The starting design is a 120-residue nanobody (VHH) with no confidently predicted pose on its target, a YhbY family RNA-binding protein from the DPANN group, or possibly one domain of that protein. The structures and the binding verdicts drawn from them are all computed, not measured.

Target sequence: MNMKTEEIKKLKSRARLMEPIVRIGKNGLTDSAILQVKKMINKKKLVKVKFLRSFIESNDRKAAAKQLAEATNSELIDQVGFVAVLYKR

Starting nanobody sequence: QVQLVESGGGLVQAGGSLRLSCAASGSISSFNLMGWYRQAPGKQREVVATSFSSGTTNYADSVKGRFTISRDNDKNTVDLQMNNLKPEDTADYYCRAADYRRIDKIYAYWGQGTQVTVSS

A model of the two together, with the target as the first chain:
């Protein structure tokens, strides 16, 4: 749970070139979207999720990113712009 | 199987307050998500507030600053304190409990709902 700063920096660097695996739109953090992220993060360990404008217009992106990390039993590495980076050890 | 037992709905004047309460029962004593949703006539069900077992909370923009969700992880209860109620808060309110920790399945349960009516 308390990751070292160096570890976080390396994960952020790896994530910069990654494509988002899931896009979150107007329907929000549905069970289907959460399940999709859970399956991908279990396989890949480090994943990127994009919040579409239709979601961000009515939702707090930082709160949503934290909630998504909790729902997928993963760690929120970064949330910048419309993107959240999640990691599962 | 899990049952959710809701209480606290009713009729209230605009500007008033209500407190909704929901208790989960059954073999799953702990959920990593509990929350409140609502559905107004002719509308789709929408999230109002959610609380994860970690303490993380989320609120719909329309209720921020007026509603407060609180959770007791040991009792598997979640309450929604609703202050400064407005006619647009009128809806059926539903409690939901979910366990997202399994990789291949989401266990989720809904209450029967409780009606909140806010008169002007």
């Amino acid at each position: 749970m308390n990751m070292k700063t160096e570890e976080i920096k390396k994960l952020k660097s790896r994530a910069r070139l990654m494509e988002p695996i899931v896009r979150i739109g107007k329907n929000g953090l549905t069970d289907s979207a959460i399940l999709q992220v859970k399956k991908m993060i279990n396989k890949k360990k480090l994943v990127k999720v994009k919040f579409l404008r239709s979601f961000i217009e009515s939702n707090d992106r930082k709160a949503a990113a934290k909630q998504l990390a909790e729902a997928t039993n993963s760690e929120l590495i970064d949330q910048v712009g419309f993107v959240a980076v999640l990691y599962k050890r | 199987q899990v049952q959710l037992v809701e209480s606290g709905g009713g009729l209230v004047q605009a500007g008033g307050s209500l407190r909704l309460s929901c208790a989960a029962s059954g073999s799953i004593s702990s959920f990593n998500l509990m929350g409140w949703y609502r559905q107004a006539p002719g509308k789709q069900r929408e999230v109002v507030a959610t609380s994860f077992s970690s303490g993380t909370t989320n609120y719909a923009d329309s209720v921020k600053g007026r509603f407060t969700i609180s959770r007791d992880n040991d009792k598997n209860t979640v309450d929604l304190q609703m202050n400064n109620l407005k006619p647009e808060d009128t809806a059926d309110y539903y409690c939901r409990a979910a366990d997202y920790r399994r990789i291949d399945k989401i266990y989720a349960y809904w209450g029967q709902g409780t009606q909140v009516t806010v008169s002007s």

Residues are numbered sequentially along each chain, without an antibody numbering scheme. Every change is to the nanobody, and each candidate is built on and compared with the running best, initially the starting design.

Arg102Glu/Asp104Val reads as a probable loss in predicted affinity. It reverses one CDR3 charge and replaces another with a branched hydrophobic group. Neither design docks reliably, so no contact accounts for the loss.

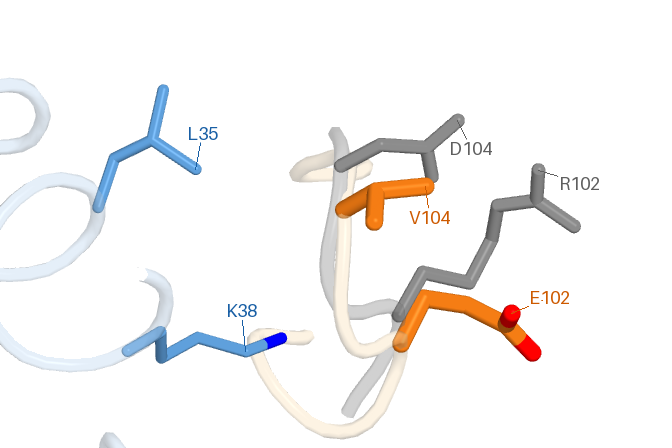
Arg102Glu/Asp104Val near target Leu35 and Lys38, with old side chains in gray, new ones in orange and target residues in blue. Throughout, dashed lines are the polar contacts of just the one model drawn; some don't hold up in repeat predictions, and the text doesn't count them.

For Tyr100Arg/Ile106Leu, the predicted change in binding is a decrease. CDR3 trades an aromatic ring for a flexible cation and reshapes an aliphatic side chain, while the pose remains uncertain.

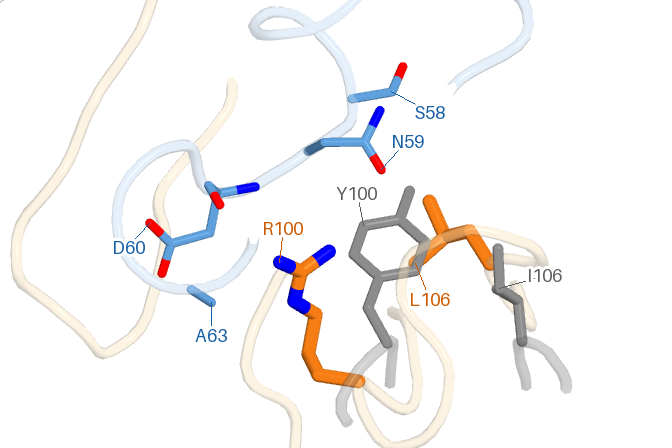
Tyr100Arg/Ile106Leu near target Ser58, Asn59, Asp60 and Ala63, with the old binder laid onto the new pose.

Ile103Glu/Ile106Leu yields a binder predicted to grip the target less firmly than the running best. An acid replaces a hydrophobic CDR3 residue, but without a dependable pose its effect cannot be traced.

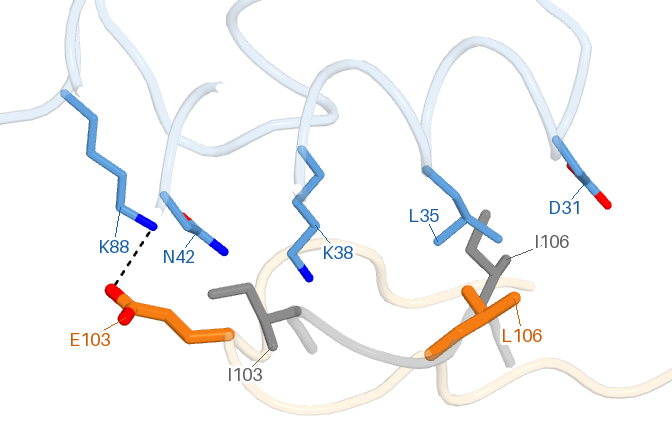
Ile103Glu/Ile106Leu near target Asp31, Leu35, Lys38 and Asn42.

Ser54Lys/Arg96Val probably lowers affinity, according to the model. A positive charge appears in CDR2 and another disappears from the base of CDR3, and the nanobody still finds no settled site.

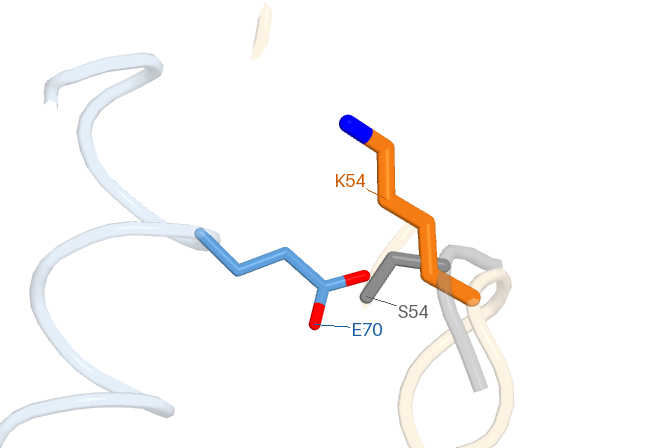
Ser54Lys near target Glu70.

With Asn32Ser/Tyr100Arg, computed binding decreases. A polar CDR1 side chain is shortened and CDR3 loses a ring. Both candidates carrying Arg100 fare worse, though neither isolates it or has a reliable pose.

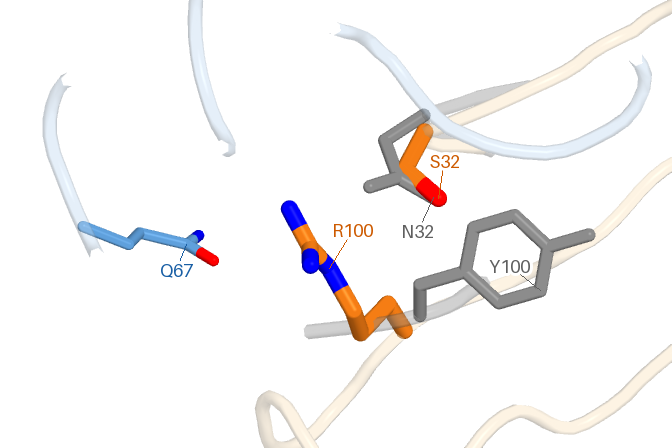
Asn32Ser/Tyr100Arg near target Gln67, with the old binder laid onto the new pose.

Ser54Glu/Asn58Gln gives a nanobody expected to hold the target more loosely. CDR2 gains an acid and a longer amide, with no trustworthy contacts to explain the result.

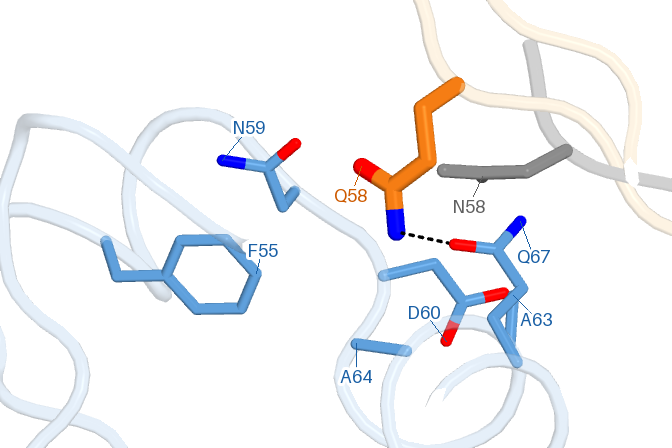
Asn58Gln near target Phe55, Asn59, Ala63 and Gln67.

Thr50Arg/Arg96Phe/Ile103Asp amounts to a likely loss in modelled affinity. It adds a bulky cation to CDR2, and a ring and an acid to CDR3. The placement stays unresolved.

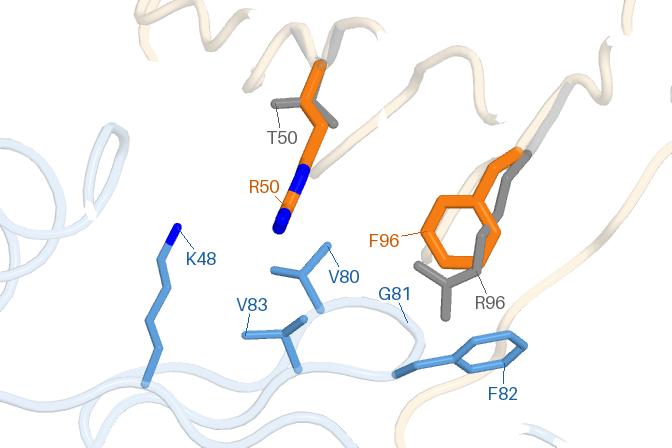
Thr50Arg and Arg96Phe near target Lys48, Val80, Phe82 and Val83, with the old binder laid onto the new pose.

For Lys105Gly/Tyr107Leu, predicted binding is essentially unchanged. CDR3 gives up a charge and a ring at no evident cost, but the pose is no clearer, and the changes are not kept.

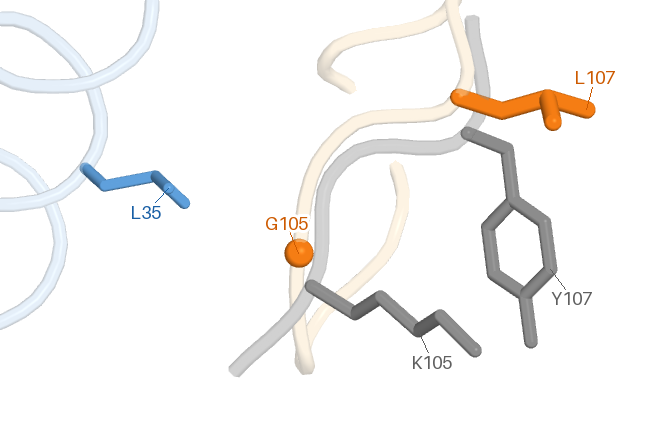
Lys105Gly/Tyr107Leu near target Leu35.

Arg102Phe/Ile106Ala/Ala108Gly produces a binder with a weaker predicted grip. One CDR3 position turns aromatic and two shrink. Glycine can loosen a loop, but no reliable pose points to a cause.

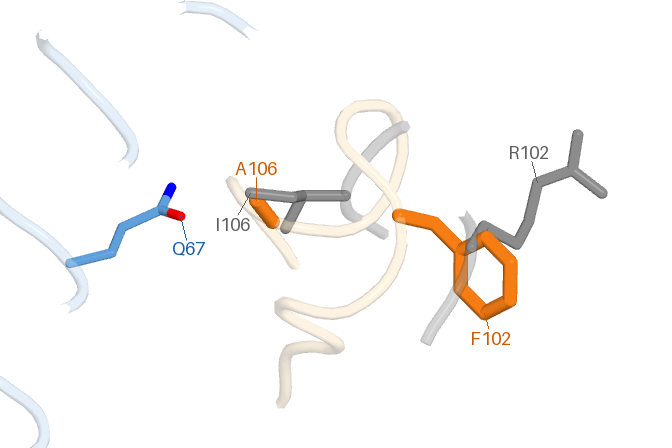
Arg102Phe and Ile106Ala near target Gln67, with the old binder laid onto the new pose.

Phe52Ile/Asn58Asp probably makes no real difference to computed affinity. CDR2 exchanges a ring for a branched chain and an amide for an acid. Docking remains ambiguous, and the starting design is still the running best.

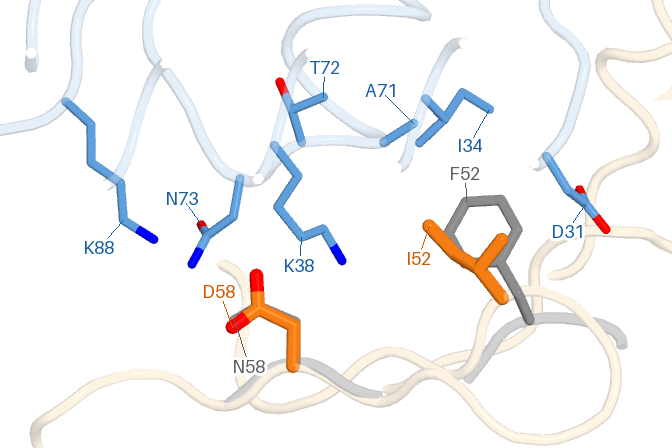
Phe52Ile/Asn58Asp near target Asp31, Ile34, Lys38 and Ala71, with the old binder laid onto the new pose.

For Ser30Arg/Ser54Leu, the predicted change in binding is a large increase, and a defined pose emerges. Leu54 in CDR2 rests against Lys66, Gln67 and Glu70 on a target helix and makes a backbone hydrogen bond to Gln67. Those residues have polar tips but aliphatic stems, which a leucine can cover and a serine is too short to cover well. Arg30 in CDR1 has no consistent partner here, so Leu54 is the likelier contributor, although the two are not separated. Both changes enter the running best.

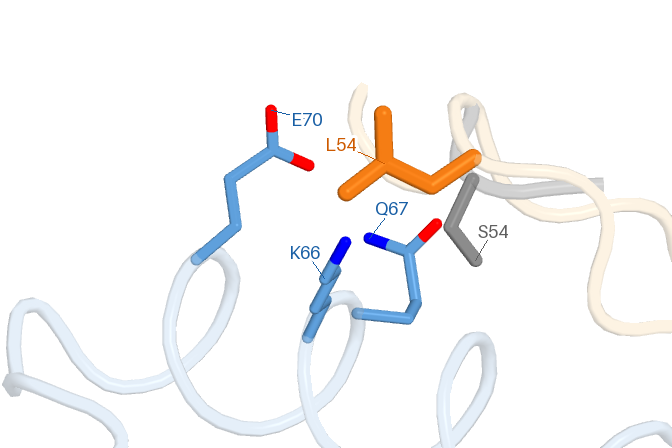
Ser54Leu near target Lys66, Gln67 and Glu70, with the old binder laid onto the new pose.

Phe52Tyr/Thr56Pro/Arg101Asn yields a binder predicted to grip far less firmly, and the pose shifts. In CDR2, Phe52 lies against target Leu29, Ile34 and Gln67, whereas Tyr52 meets Gln67 and Glu70. Thr56 touches target Leu29 and Phe55, whereas Pro56 moves to Ala63 and Lys66, with a backbone hydrogen bond to Gln67. In CDR3, Arg101 packs against target Asn73 and bonds to it through the backbone, while Asn101 only grazes Lys38 and Asn73.

The nanobody's Ser53 also loses its bonds to target Gln67, and new ones from Thr50 to Gln67 and from Ser53 and Leu54 to Glu70 do not compensate. The added hydroxyl and the rigid proline may displace CDR2 from the target's hydrophobic patch.

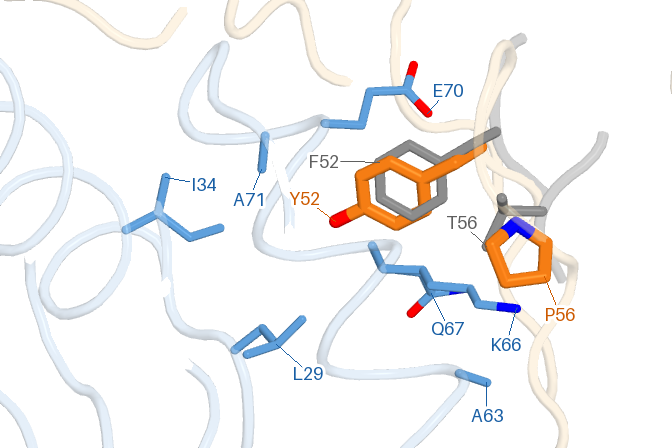
Phe52Tyr and Thr56Pro near target Leu29, Ile34, Gln67 and Glu70, with the old binder laid onto the new pose.

Thr56Ser/Tyr100Phe/Arg102Gly reads as a probable loss in predicted affinity. Lacking threonine's methyl group, Ser56 leaves target Leu29 and Phe55 for Gln67. Phe100 keeps the tyrosine's packing on target Ile34 and Ala71 and its backbone bond to Lys38, but loses both the hydrogen bond and the packing with Asp31. Gly102 preserves the backbone bond that Arg102 makes to target Lys38, while nanobody Ser53 loses one bond to Gln67. The missing methyl and hydroxyl are both plausible causes.

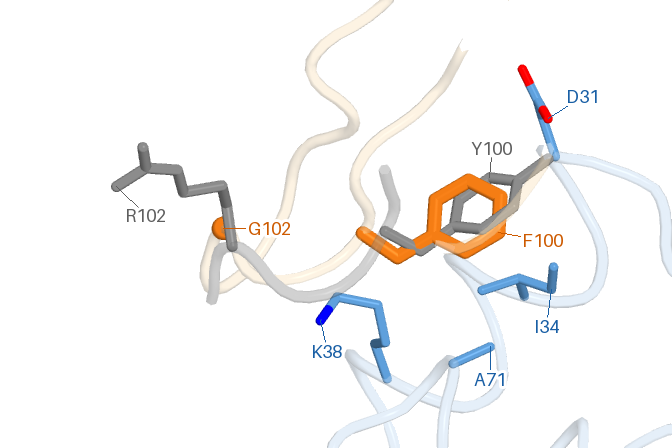
Tyr100Phe and Arg102Gly near target Asp31, Ile34, Lys38 and Ala71.

With Leu54Arg/Arg101Lys, computed binding decreases sharply and the pose is no longer reliable. The contacts of Leu54 with the target helix and of Arg101 with Asn73 go with it. Arginine at 54 could in principle pair with target Glu70, but it also brings positive charge close to Lys66. Lysine at 101 keeps the charge without the flat guanidinium group. Either change could be responsible.

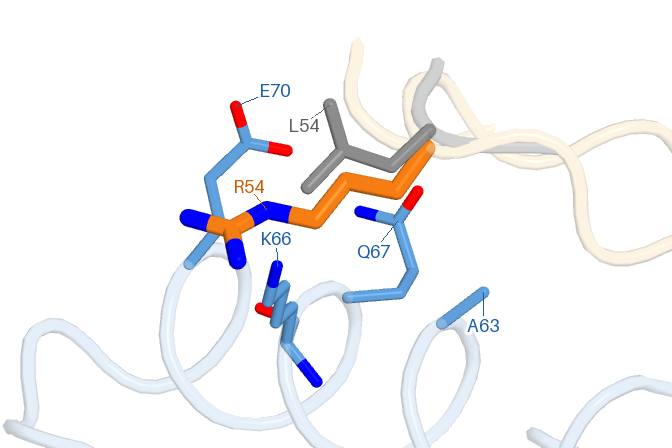
Leu54Arg near target Ala63, Lys66, Gln67 and Glu70, with the variant laid onto the earlier design's pose.

Leu54Glu/Asn58Gln gives a nanobody expected to hold the target much more weakly, again without a dependable pose. An acid replaces the leucine next to target Glu70, where it may be repelled. Asn58 bonds to the backbone of target Lys26 and Asn27 and packs against Asn27 and Gly28, a close fit that a longer amide could overshoot. Each candidate with a charge at 54 fares worse, though always alongside another change.

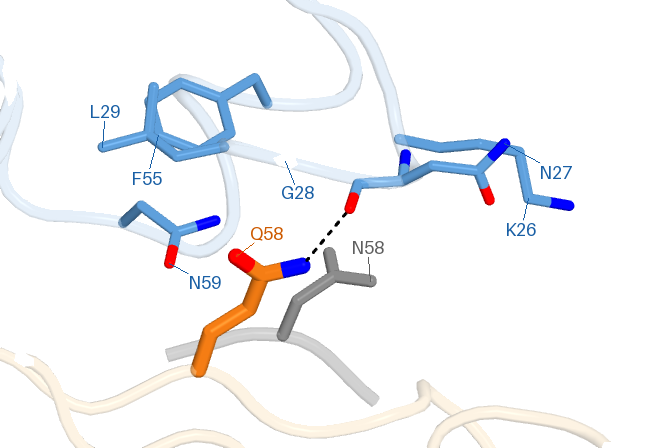
Asn58Gln near target Lys26, Asn27, Gly28 and Leu29.

Ser29Phe/Thr57Gln/Ile106Leu probably raises affinity, according to the model. Position 29 in CDR1 has no lasting target contact before or after. Gln57 in CDR2 retains the threonine's backbone bond to target Asn59, and Leu106 in CDR3 touches Asp31, where isoleucine reaches both Asp31 and Leu35. These contacts do not explain the gain. Elsewhere, nanobody Asn32 and Arg101 now pack against target Ala71, suggesting that the loops seat more closely. All three changes are carried forward.

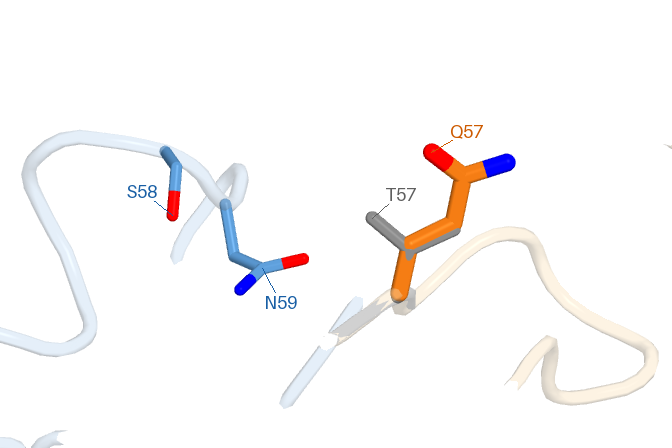
Thr57Gln near target Ser58 and Asn59.

For Thr56Tyr/Tyr100Trp/Ile103Leu, the predicted change in binding is a large decrease. Tyr56 keeps target Leu29 and Phe55, adds Asn59, Ala64 and Gln67, and hydrogen-bonds to Asn59. Trp100 adds target Leu35 but loses the hydrogen bond to Asp31. Leu103 makes a backbone bond to target Lys38, which Ile103 only brushes. Nanobody Lys64 also gains a bond to target Ser58, and Arg101 a salt bridge with Glu70.

However, nanobody Gln57 loses its bond to target Asn59, and Asn58 its hold on Lys26 and Asn27. The larger rings may crowd their neighbors out of place, so a wider contact surface need not mean a better fit.

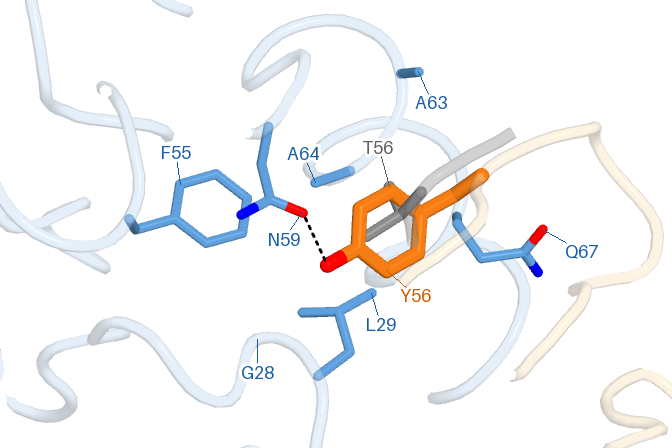
Thr56Tyr near target Leu29, Phe55, Asn59, Ala64 and Gln67.

Leu33Gln/Arg102Met yields a binder predicted to grip more firmly than the running best. Position 33 in CDR1 makes no persistent target contact as either residue, and Met102 in CDR3 gives up the arginine's backbone bond to target Lys38. Nanobody Leu54 also loses its packing on target Glu70, and Asn58 its bond to Lys26. These contacts leave the gain unexplained, although removing a positive charge near Lys38 could ease repulsion. Both changes are kept.

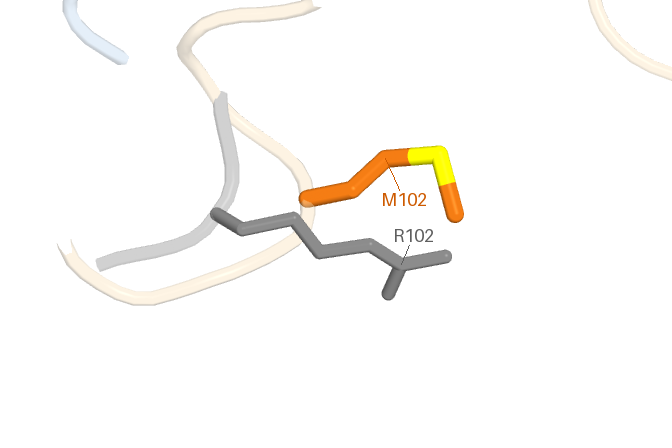
Arg102Met, with no target residue close enough to be drawn.

Leu54Ser/Gln57Thr, which restores two starting residues, amounts to a large loss in modelled affinity. Ser54 hydrogen-bonds to target Glu70 but lacks the leucine's packing on Lys66 and Gln67 and its backbone bond to Gln67. Thr57 loses the bond to target Asn59 and only skims Ala63 and Gln67. The nanobody also loses a salt bridge from Arg30 to Glu70, the packing of Asn32 on Ala71 and the backbone bond from Ser53 to Gln67. Since Thr57 is compatible with the earlier defined pose, losing the leucine is the more likely cause.

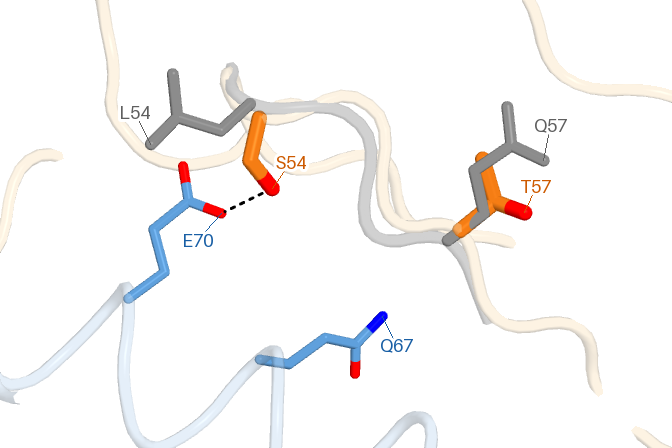
Leu54Ser/Gln57Thr near target Gln67 and Glu70, with the old binder laid onto the new pose.

The best design overall is Ser29Phe/Ser30Arg/Leu33Gln/Ser54Leu/Thr57Gln/Arg102Met/Ile106Leu. It has a confidently modelled interface and is predicted to bind far better than the start.

Final nanobody sequence: QVQLVESGGGLVQAGGSLRLSCAASGSIFRFNQMGWYRQAPGKQREVVATSFSLGTQNYADSVKGRFTISRDNDKNTVDLQMNNLKPEDTADYYCRAADYRMIDKLYAYWGQGTQVTVSS

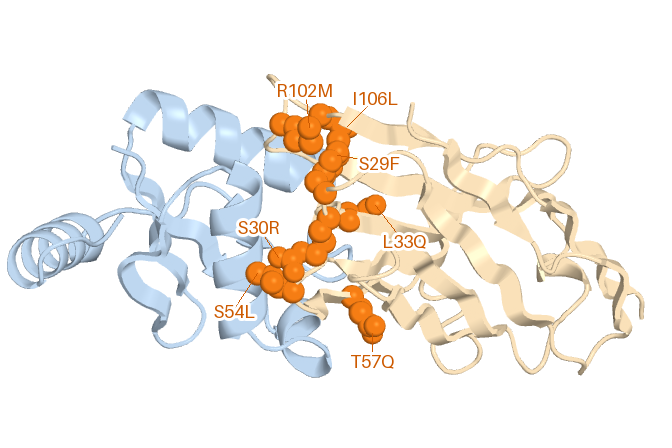
The final complex, with the target in pale blue, the binder in pale orange and side chains that differ from the start as orange spheres.

The predictions favor a binder whose CDR2 spans the target's hydrophobic patch and the adjoining helix. They favor leucine at 54 against target Lys66 and Gln67, phenylalanine at 52 on Leu29, Ile34 and Gln67, and a compact threonine at 56 on Leu29 and Phe55. Polar residues secure this loop: Ser53 bonds to target Gln67 and Glu70, Gln57 to Asn59 through its backbone, and Asn58 to the backbone of Asn27.

In CDR3, the favored residues are tyrosine at 100, whose ring covers target Ile34 and Ala71 while it hydrogen-bonds to Asp31, arginine at 101 along Glu70, Ala71 and Asn73, and an aliphatic residue at 106 on Asp31 and Leu35. Asn32 in CDR1 adds packing on target Ala71. Salt bridges join nanobody Arg30 to target Glu70, Arg96 to Asp31, and framework Asp61 to Lys26.

The predictions disfavor a charged or very small residue at 54, tyrosine at 52, replacement of Thr56, Tyr100 or Arg101, and a longer amide at 58. Because every candidate combines changes, each of these preferences remains an inference from groups of changes.